The target is a MarR family transcriptional regulator from Actinomycetes, or possibly one domain of it: MADGVRWLDDAERAAWTGYRQMKRALDARVASELTADSGLSEPDYDVLSLLNDSAAPRWCIKDLGTRLLWSPSRTSHHLARMASRGLIDRFPCETDARGTDISLTATGRRAIETAAPAHVESVRRHFIDQLTPTDLADLARITSKVTAHLRSLGQQ

The starting design is a minibinder of 88 residues: MSREQLIDKLENLFYDAFYDLKFKLAKFELGEISAEEYMEAFEEAMAALGAFAEENGFTYEFLMELFGDDLAELIFDYLEVKEEDENQ

Computed backbone of the complex, before any changes:
Amino acid sequence: MADGVRWLDDAERAAWTGYRQMKRALDARVASELTADSGLSEPDYDVLSLLNDSAAPRWCIKDLGTRLLWSPSRTSHHLARMASRGLIDRFPCETDARGTDISLTATGRRAIETAAPAHVESVRRHFIDQLTPTDLADLARITSKVTAHLRSLGQQ
Amino acid sequence: MSREQLIDKLENLFYDAFYDLKFKLAKFELGEISAEEYMEAFEEAMAALGAFAEENGFTYEFLMELFGDDLAELIFDYLEVKEEDENQ
């Protein structure tokens, strides 16, 4: 016993590596199709869809980044690039001198509304429709369990 | 150049590389570029980041504070591709 490590057994290794390999392959395929269909990256899509589904006309960049699980630096950089492409507008935050608010532009709204149907179809074709209702229920249960554990670590 | 301006440049340098490397990782997964092409792009990006950090007095600890999870993600992706390439 080299180092007291509790190594994964065959079933544990298959689950872990399978999850990792599936995520990489799925992300690559879906992102490639999204870009080919719409010119949007997945981060572009995530921002635009969140803004489009929101009743609020403006978002604080900090709140958007928290919702997307992005660092402040990543959030600021990506939103600046989206703003330069005309997908969002940026405004000084009235309640926080250091803050920035953003809103969806008409161009950004058209982009997400145009992109969403094909993107959903890509996700269905490569993931959802490959799974049974039981598979989907198990996946929802499993991901909720692990996510809850990880979130409890961030609350300390 | 001010410290704040240098940090802005550091962030831009890193996140431009971050998104480029994620794009190239996807191309590698789809068979559009080789493992060697992806790994070379990673190594060049990290060298450029390291050179900029050294020239301007940014420590490794500061880079991890600023980019932590995103930098770890890039390193993990690289190591996985390298391991897969070595097993072929």

The site is mostly helical and rich in arginine. One stretch of the target presents R20, R24 and R29 around the small side chains of A25 and A28. Another presents S73, R74, H77, H78 and R81, flanked by P43 and a loop carrying L69 and S71. The binder meets both with its first and third helices. All structures and changes in binding described here are computed predictions, not measurements.

Problem. The first trial makes E29->I in the binder's first helix and D69->Q in its third. What does giving up two acids do?

Solution. The modelled interface improves, and both mutations are kept. I29 gives up the salt bridge that E29 makes to target R24 but still rests against R24 and A28, while Q69 only grazes target L69. A hydrophobic side chain plausibly suits the alanine and the arginine's aliphatic stem, though the two mutations are not tested apart.

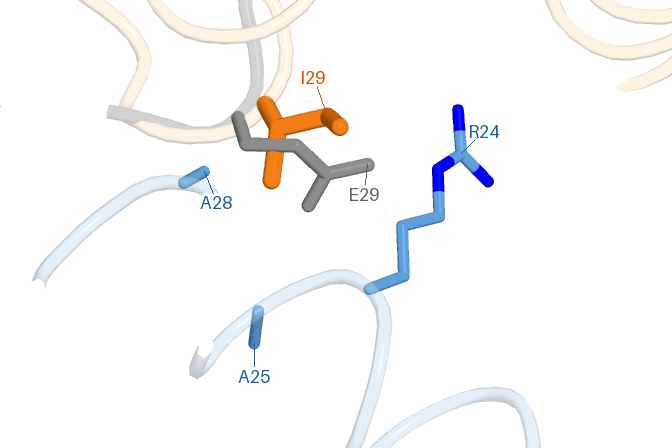
E29->I beside target R24, A25 and A28, with the old side chain gray, the new one orange and target residues blue. Each close-up shows one of several predicted models, with close polar atoms joined by dashes; the description keeps to bonds found in a majority of the models.

Problem. What follows from N12->D and F28->Y, both in the first helix?

Solution. The modelled interface improves, so both join the best design so far. Where N12 only brushes target H77, D12 hydrogen bonds to it, and a carboxylate may be the better partner on this basic surface. Binder position 28 stays marginal to target R24, and D70 loses a hydrogen bond to target S71.

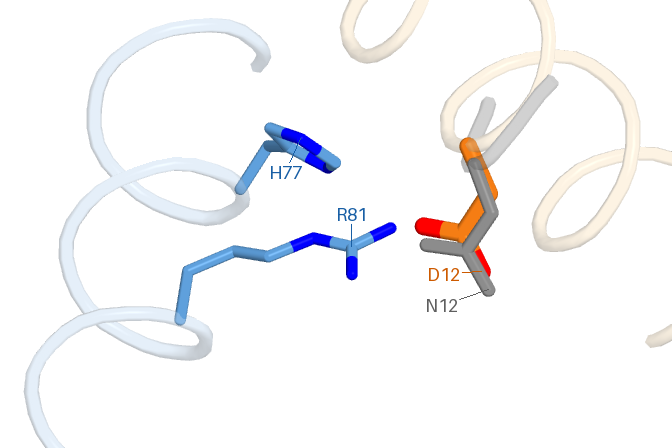
N12->D with target H77 and R81.

Problem. How does the first helix take Y19->H and Y28->R?

Solution. The modelled interface deteriorates, and both tyrosines stay. Y19 lies against target P43, H77 and H78 and hydrogen bonds to R74, whereas neither H19 nor R28 holds a steady contact. Several other polar contacts go too, though D70 regains target S71. Histidine is probably too small to fill the tyrosine's place.

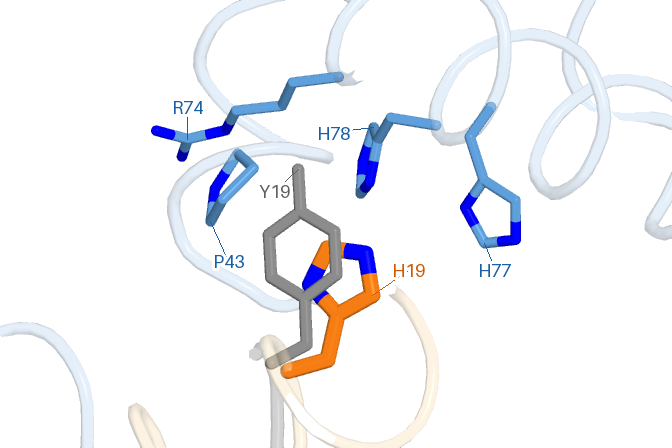
Y19->H with target P43, R74, H77 and H78.

Problem. Suppose L30->E in the first helix comes with D70->T, E80->W and E84->W in the third. What happens?

Solution. The modelled interface deteriorates sharply, and the set is dropped. The binder can no longer be placed with confidence. The replaced residues supply packing against target A28 and R29 (L30) and salt bridges to target R74 (D70), R20 (E80) and R24 (E84). Removing so much at once is a likely cause.

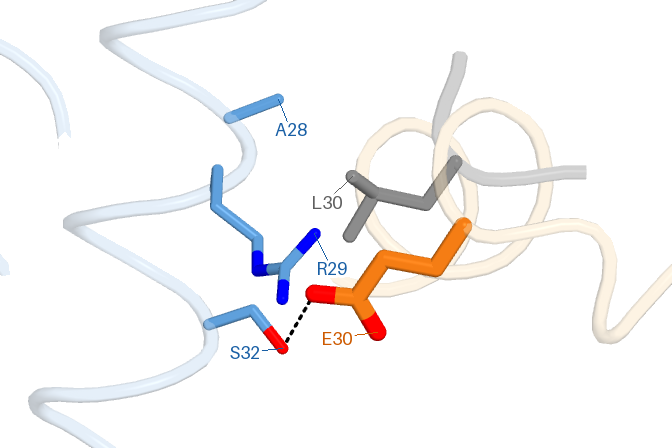
L30->E with target A28, R29 and S32.

Problem. And D16->A in the first helix, with Q69->N, E73->R and E80->I in the third?

Solution. There is a large deterioration in the modelled interface, and nothing is kept. No reliable binding arrangement emerges. Binder Q69 and E73 have no steady contacts to lose, but D16 pairs with target R81 and E80 with target R20. Shedding acids while adding an arginine may suit this positive site poorly.

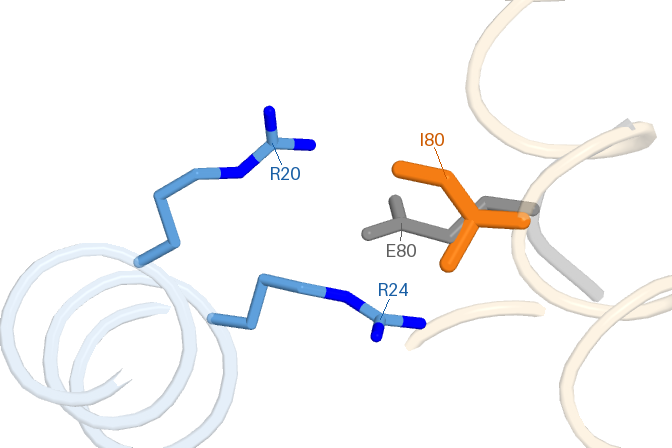
E80->I with target R20 and R24.

Problem. What comes of two larger side chains in the first helix, A26->K and L30->F?

Solution. The modelled interface deteriorates greatly, so neither is retained. K26 still meets target A28, and F30 adds target S32 to the leucine's contacts with A28 and R29. Yet despite new hydrogen bonds to the target's loop, binder Y19 loses its packing against P43 and its hydrogen bond to R74. The extra bulk may shift the helix.

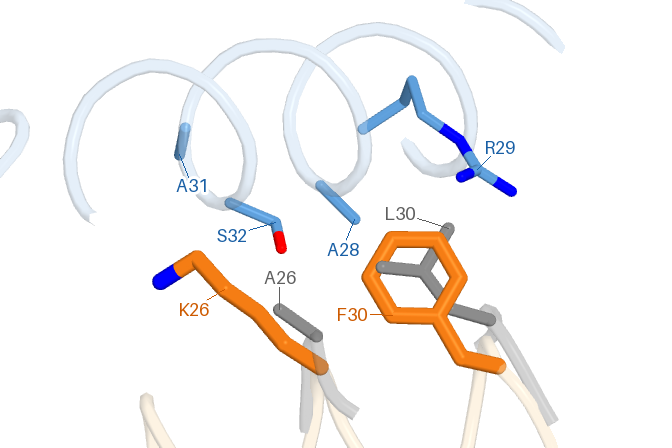
L30->F and A26->K with target A28, R29, A31 and S32.

Problem. This trial pairs E11->D with Y28->L in the first helix. Which way does it go?

Solution. The modelled interface deteriorates markedly, and the pair is discarded. D11 keeps the hydrogen bond to target S73 but not the glutamate's packing. L28 loses the tyrosine's faint touch on target R24, and binder E84 loses its salt bridge there. These modest changes hardly explain so large a drop.

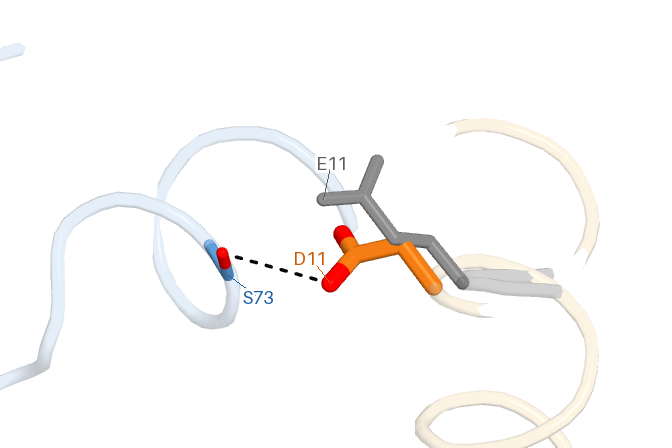
E11->D with target S73.

Problem. What about D12->Y in the first helix and E80->Q in the third?

Solution. The modelled interface deteriorates, and both acids remain. Y12 leans on target H77 without the aspartate's hydrogen bond. Q80 still lies against target R24 but has no salt bridge to R20. Glutamine keeps glutamate's shape, so the missing charge may matter, although Y12 could share the blame.

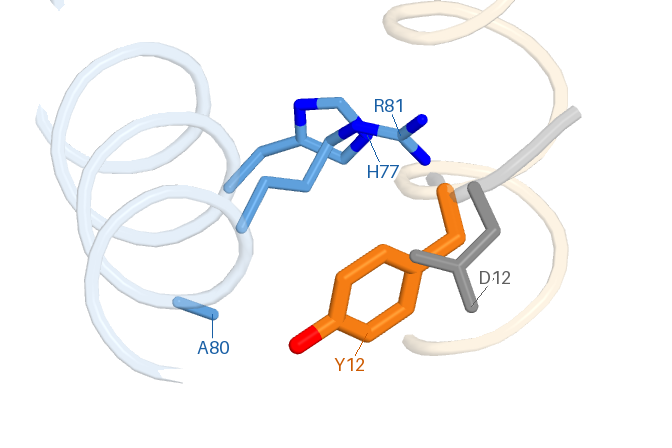
D12->Y with target H77, A80 and R81.

Problem. E11->D, D12->E, Y19->F and L25->M are all conservative mutations in the first helix. What is their combined effect?

Solution. Together they make the modelled interface deteriorate, and none is carried forward. F19 preserves the ring's packing but lacks the hydroxyl that bonds to target R74. D11 loses its hydrogen bond to target S73, E12 trades target H77 for a salt bridge to R81, and position 25 stays peripheral. The lost hydrogen bonds may outweigh the new bridge.

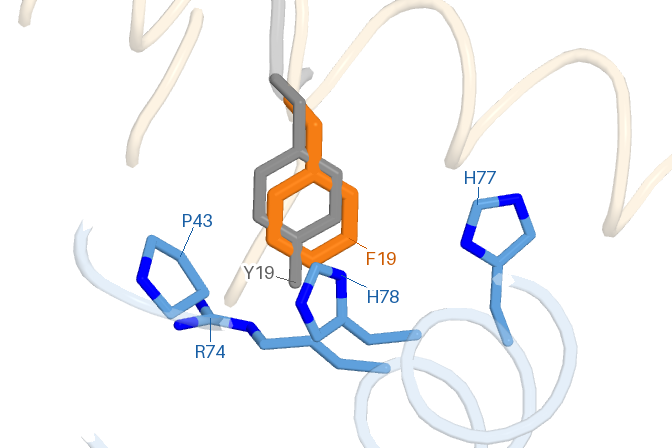
Y19->F with target P43, R74, H77 and H78.

Problem. How does the design fare with D16->S in the first helix and V81->W in the third?

Solution. The modelled interface deteriorates severely, and both are set aside. The binder's placement becomes uncertain, leaving only the old contacts to read: D16 bridges to target R81, and V81 skims target R24. Either the lost charge or the bulky tryptophan could be responsible.

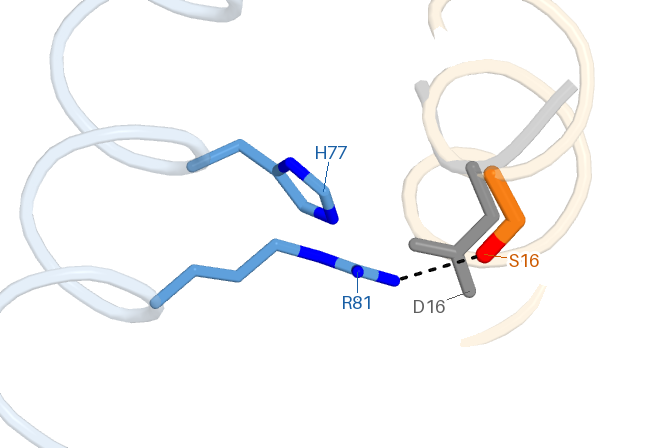
D16->S with target H77 and R81.

Problem. Now take E11->A in the first helix with V81->F in the third. What results?

Solution. The modelled interface deteriorates, and the best design so far stands. A11 cannot make the glutamate's hydrogen bond to target S73, although the backbone of binder L66 picks one up. D70 swaps its bridge to target R74 for a hydrogen bond to S71. F81, like valine, only skims target R24, so its size seems to buy little.

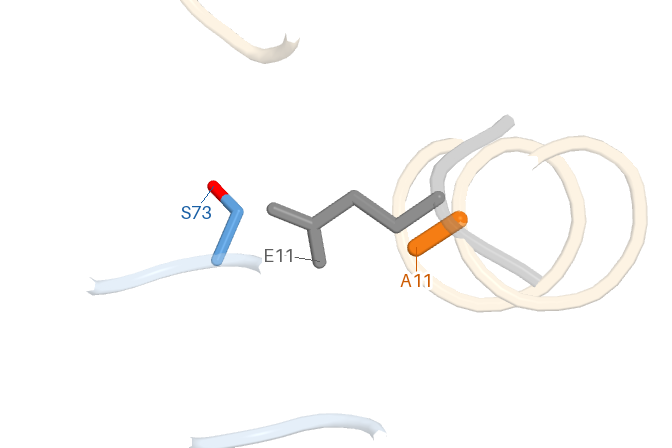
E11->A with target S73.

Problem. What do two small hydroxyl side chains, D16->S and I29->T, do in the first helix?

Solution. The modelled interface is about unchanged, and neither is adopted. S16 loses the bridge to target R81, while T29 keeps its packing, extends it to target A25 and hydrogen bonds to R24. Gains and losses may cancel. Since serine is tolerated here, V81->W becomes the likelier culprit in the earlier pairing.

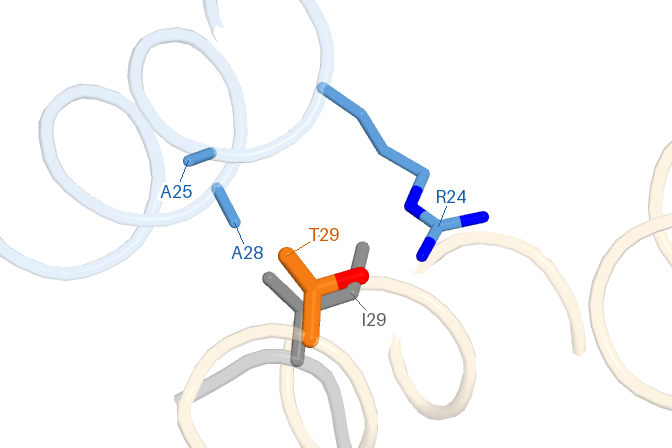
I29->T with target R24, A25 and A28.

Problem. What if the first helix receives E11->K and D16->M?

Solution. The modelled interface holds roughly level, and the mutations are not kept. Position 11 loses its hydrogen bond to target S73, and the bridges to target R81 and R74 disappear. New hydrogen bonds, from the binder's L66 backbone to target S73 and from Q69 to the target's L69 backbone, may compensate. Neither replaced acid looks indispensable.

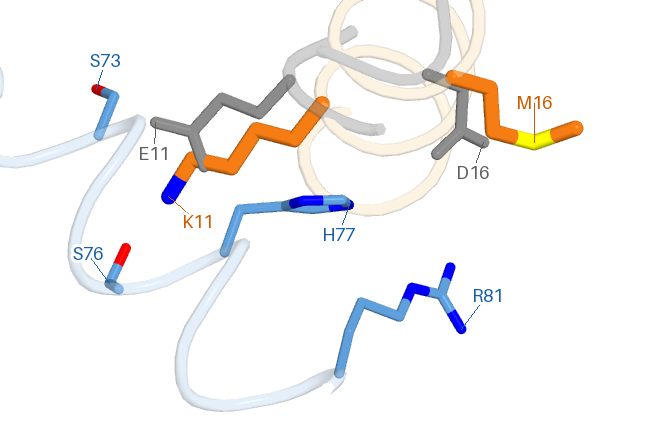
E11->K and D16->M with target S73, S76, H77 and R81.

Problem. Consider A26->D in the first helix and N87->A at the end of the third. What changes?

Solution. The modelled interface improves, and both are carried forward. D26 sits against target A28 as alanine does, and position 87 has no steady contact either way. D70 exchanges its bridge to target R74 for packing there and a hydrogen bond to S71, while binder E11 and Y15 lose hydrogen bonds. The contacts do not explain the gain, though added negative charge near the target's arginines might.

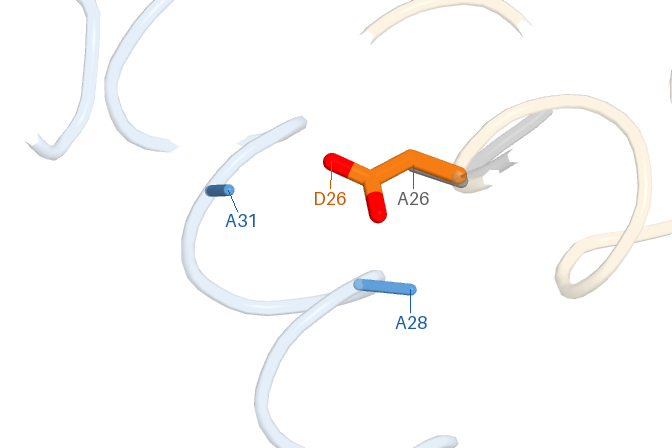
A26->D with target A28 and A31.

Problem. E11->A returns, now with F67->Y in the third helix. How does it go?

Solution. This time the modelled interface improves, and both stay. By now E11 only brushes target S73 and H77, so alanine sacrifices little. Y67 settles against S73, where phenylalanine has no steady contact, and D12 gains a salt bridge to target R81. The effect of E11->A appears to depend on its company.

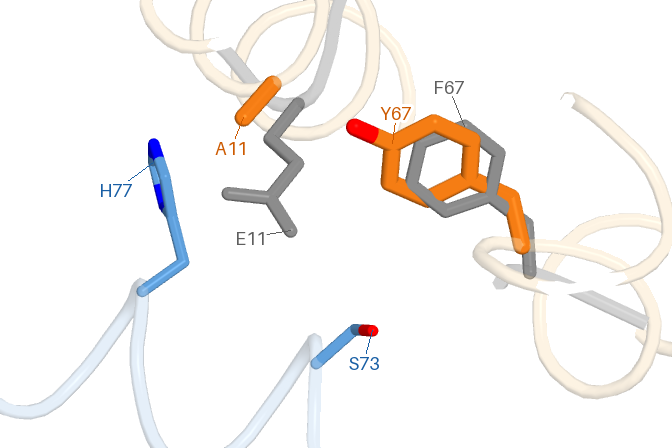
E11->A and F67->Y with target S73 and H77.

Problem. What is the effect of F18->Y in the first helix, E54->A in the second, and Y60->Q and L66->I in the third?

Solution. The modelled interface improves, and all four are kept. Y18 retains the ring's packing against target R74 and adds a hydrogen bond to it, a plausible but unisolated source of the gain. I66 loses the backbone hydrogen bond to target S73, while Y15 gains a bond to that serine. Positions 54 and 60 make no steady contact.

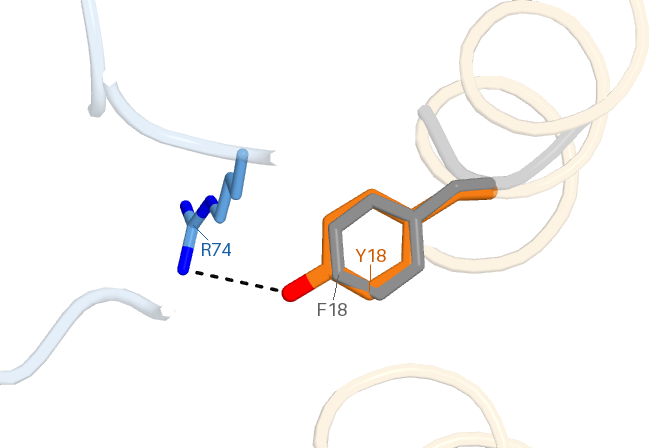
F18->Y with target R74.

Problem. What happens when two side chains each lose a carbon, L30->V in the first helix and E80->D in the third?

Solution. The modelled interface deteriorates steeply, and both are rejected. V30 still meets target A28 and R29, but D80 loses both the bridge to target R20 and the packing against R24. Aspartate seems to have the charge without the reach, though the smaller valine may also contribute.

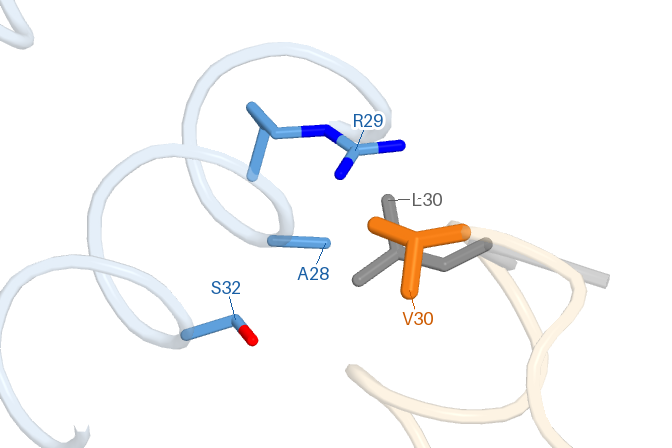
L30->V with target A28, R29 and S32.

The best design overall comes from the sixteenth trial and carries E11->A, N12->D, F18->Y, A26->D, F28->Y, E29->I, E54->A, Y60->Q, L66->I, F67->Y, D69->Q and N87->A. Its modelled interface is confidently predicted and greatly improved over the start.

Its sequence is: MSREQLIDKLADLFYDAYYDLKFKLDKYILGEISAEEYMEAFEEAMAALGAFAAENGFTQEFLMEIYGQDLAELIFDYLEVKEEDEAQ

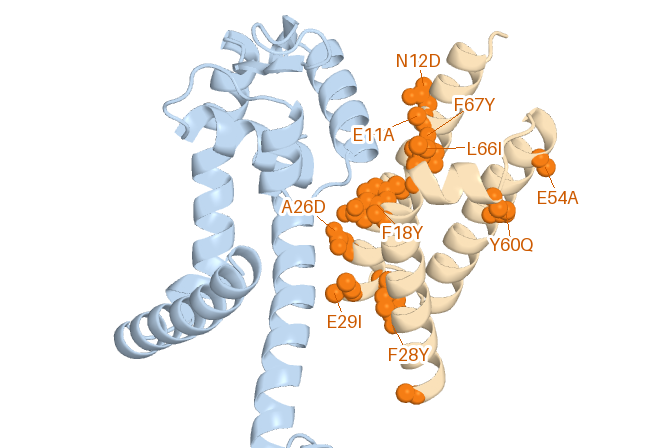
The final complex, with the target pale blue, the binder pale orange and side chains that differ from the start as orange spheres.

What, then, does this target want? Every trial combines mutations, so the lessons for single positions are inferences. The predictions favor tyrosines at binder positions 15, 18 and 19, offering both rings and hydrogen bonds to the target surface around S73, R74, H77 and H78. They favor moderately sized side chains, I29 and L30, over target A28. They also favor acids facing the basic residues: D12 at H77 and R81, the more dispensable D16 at R81, and the longer E80 and E84 at R20 and R24. Binder D26 beside target A28, and Q69 and D70 at target S71, complete the interface.

The predictions disfavor designs that shorten or neutralize binder E80, replace Y19, Y28 or L30, put lysine at position 26, or put a large aromatic at position 81.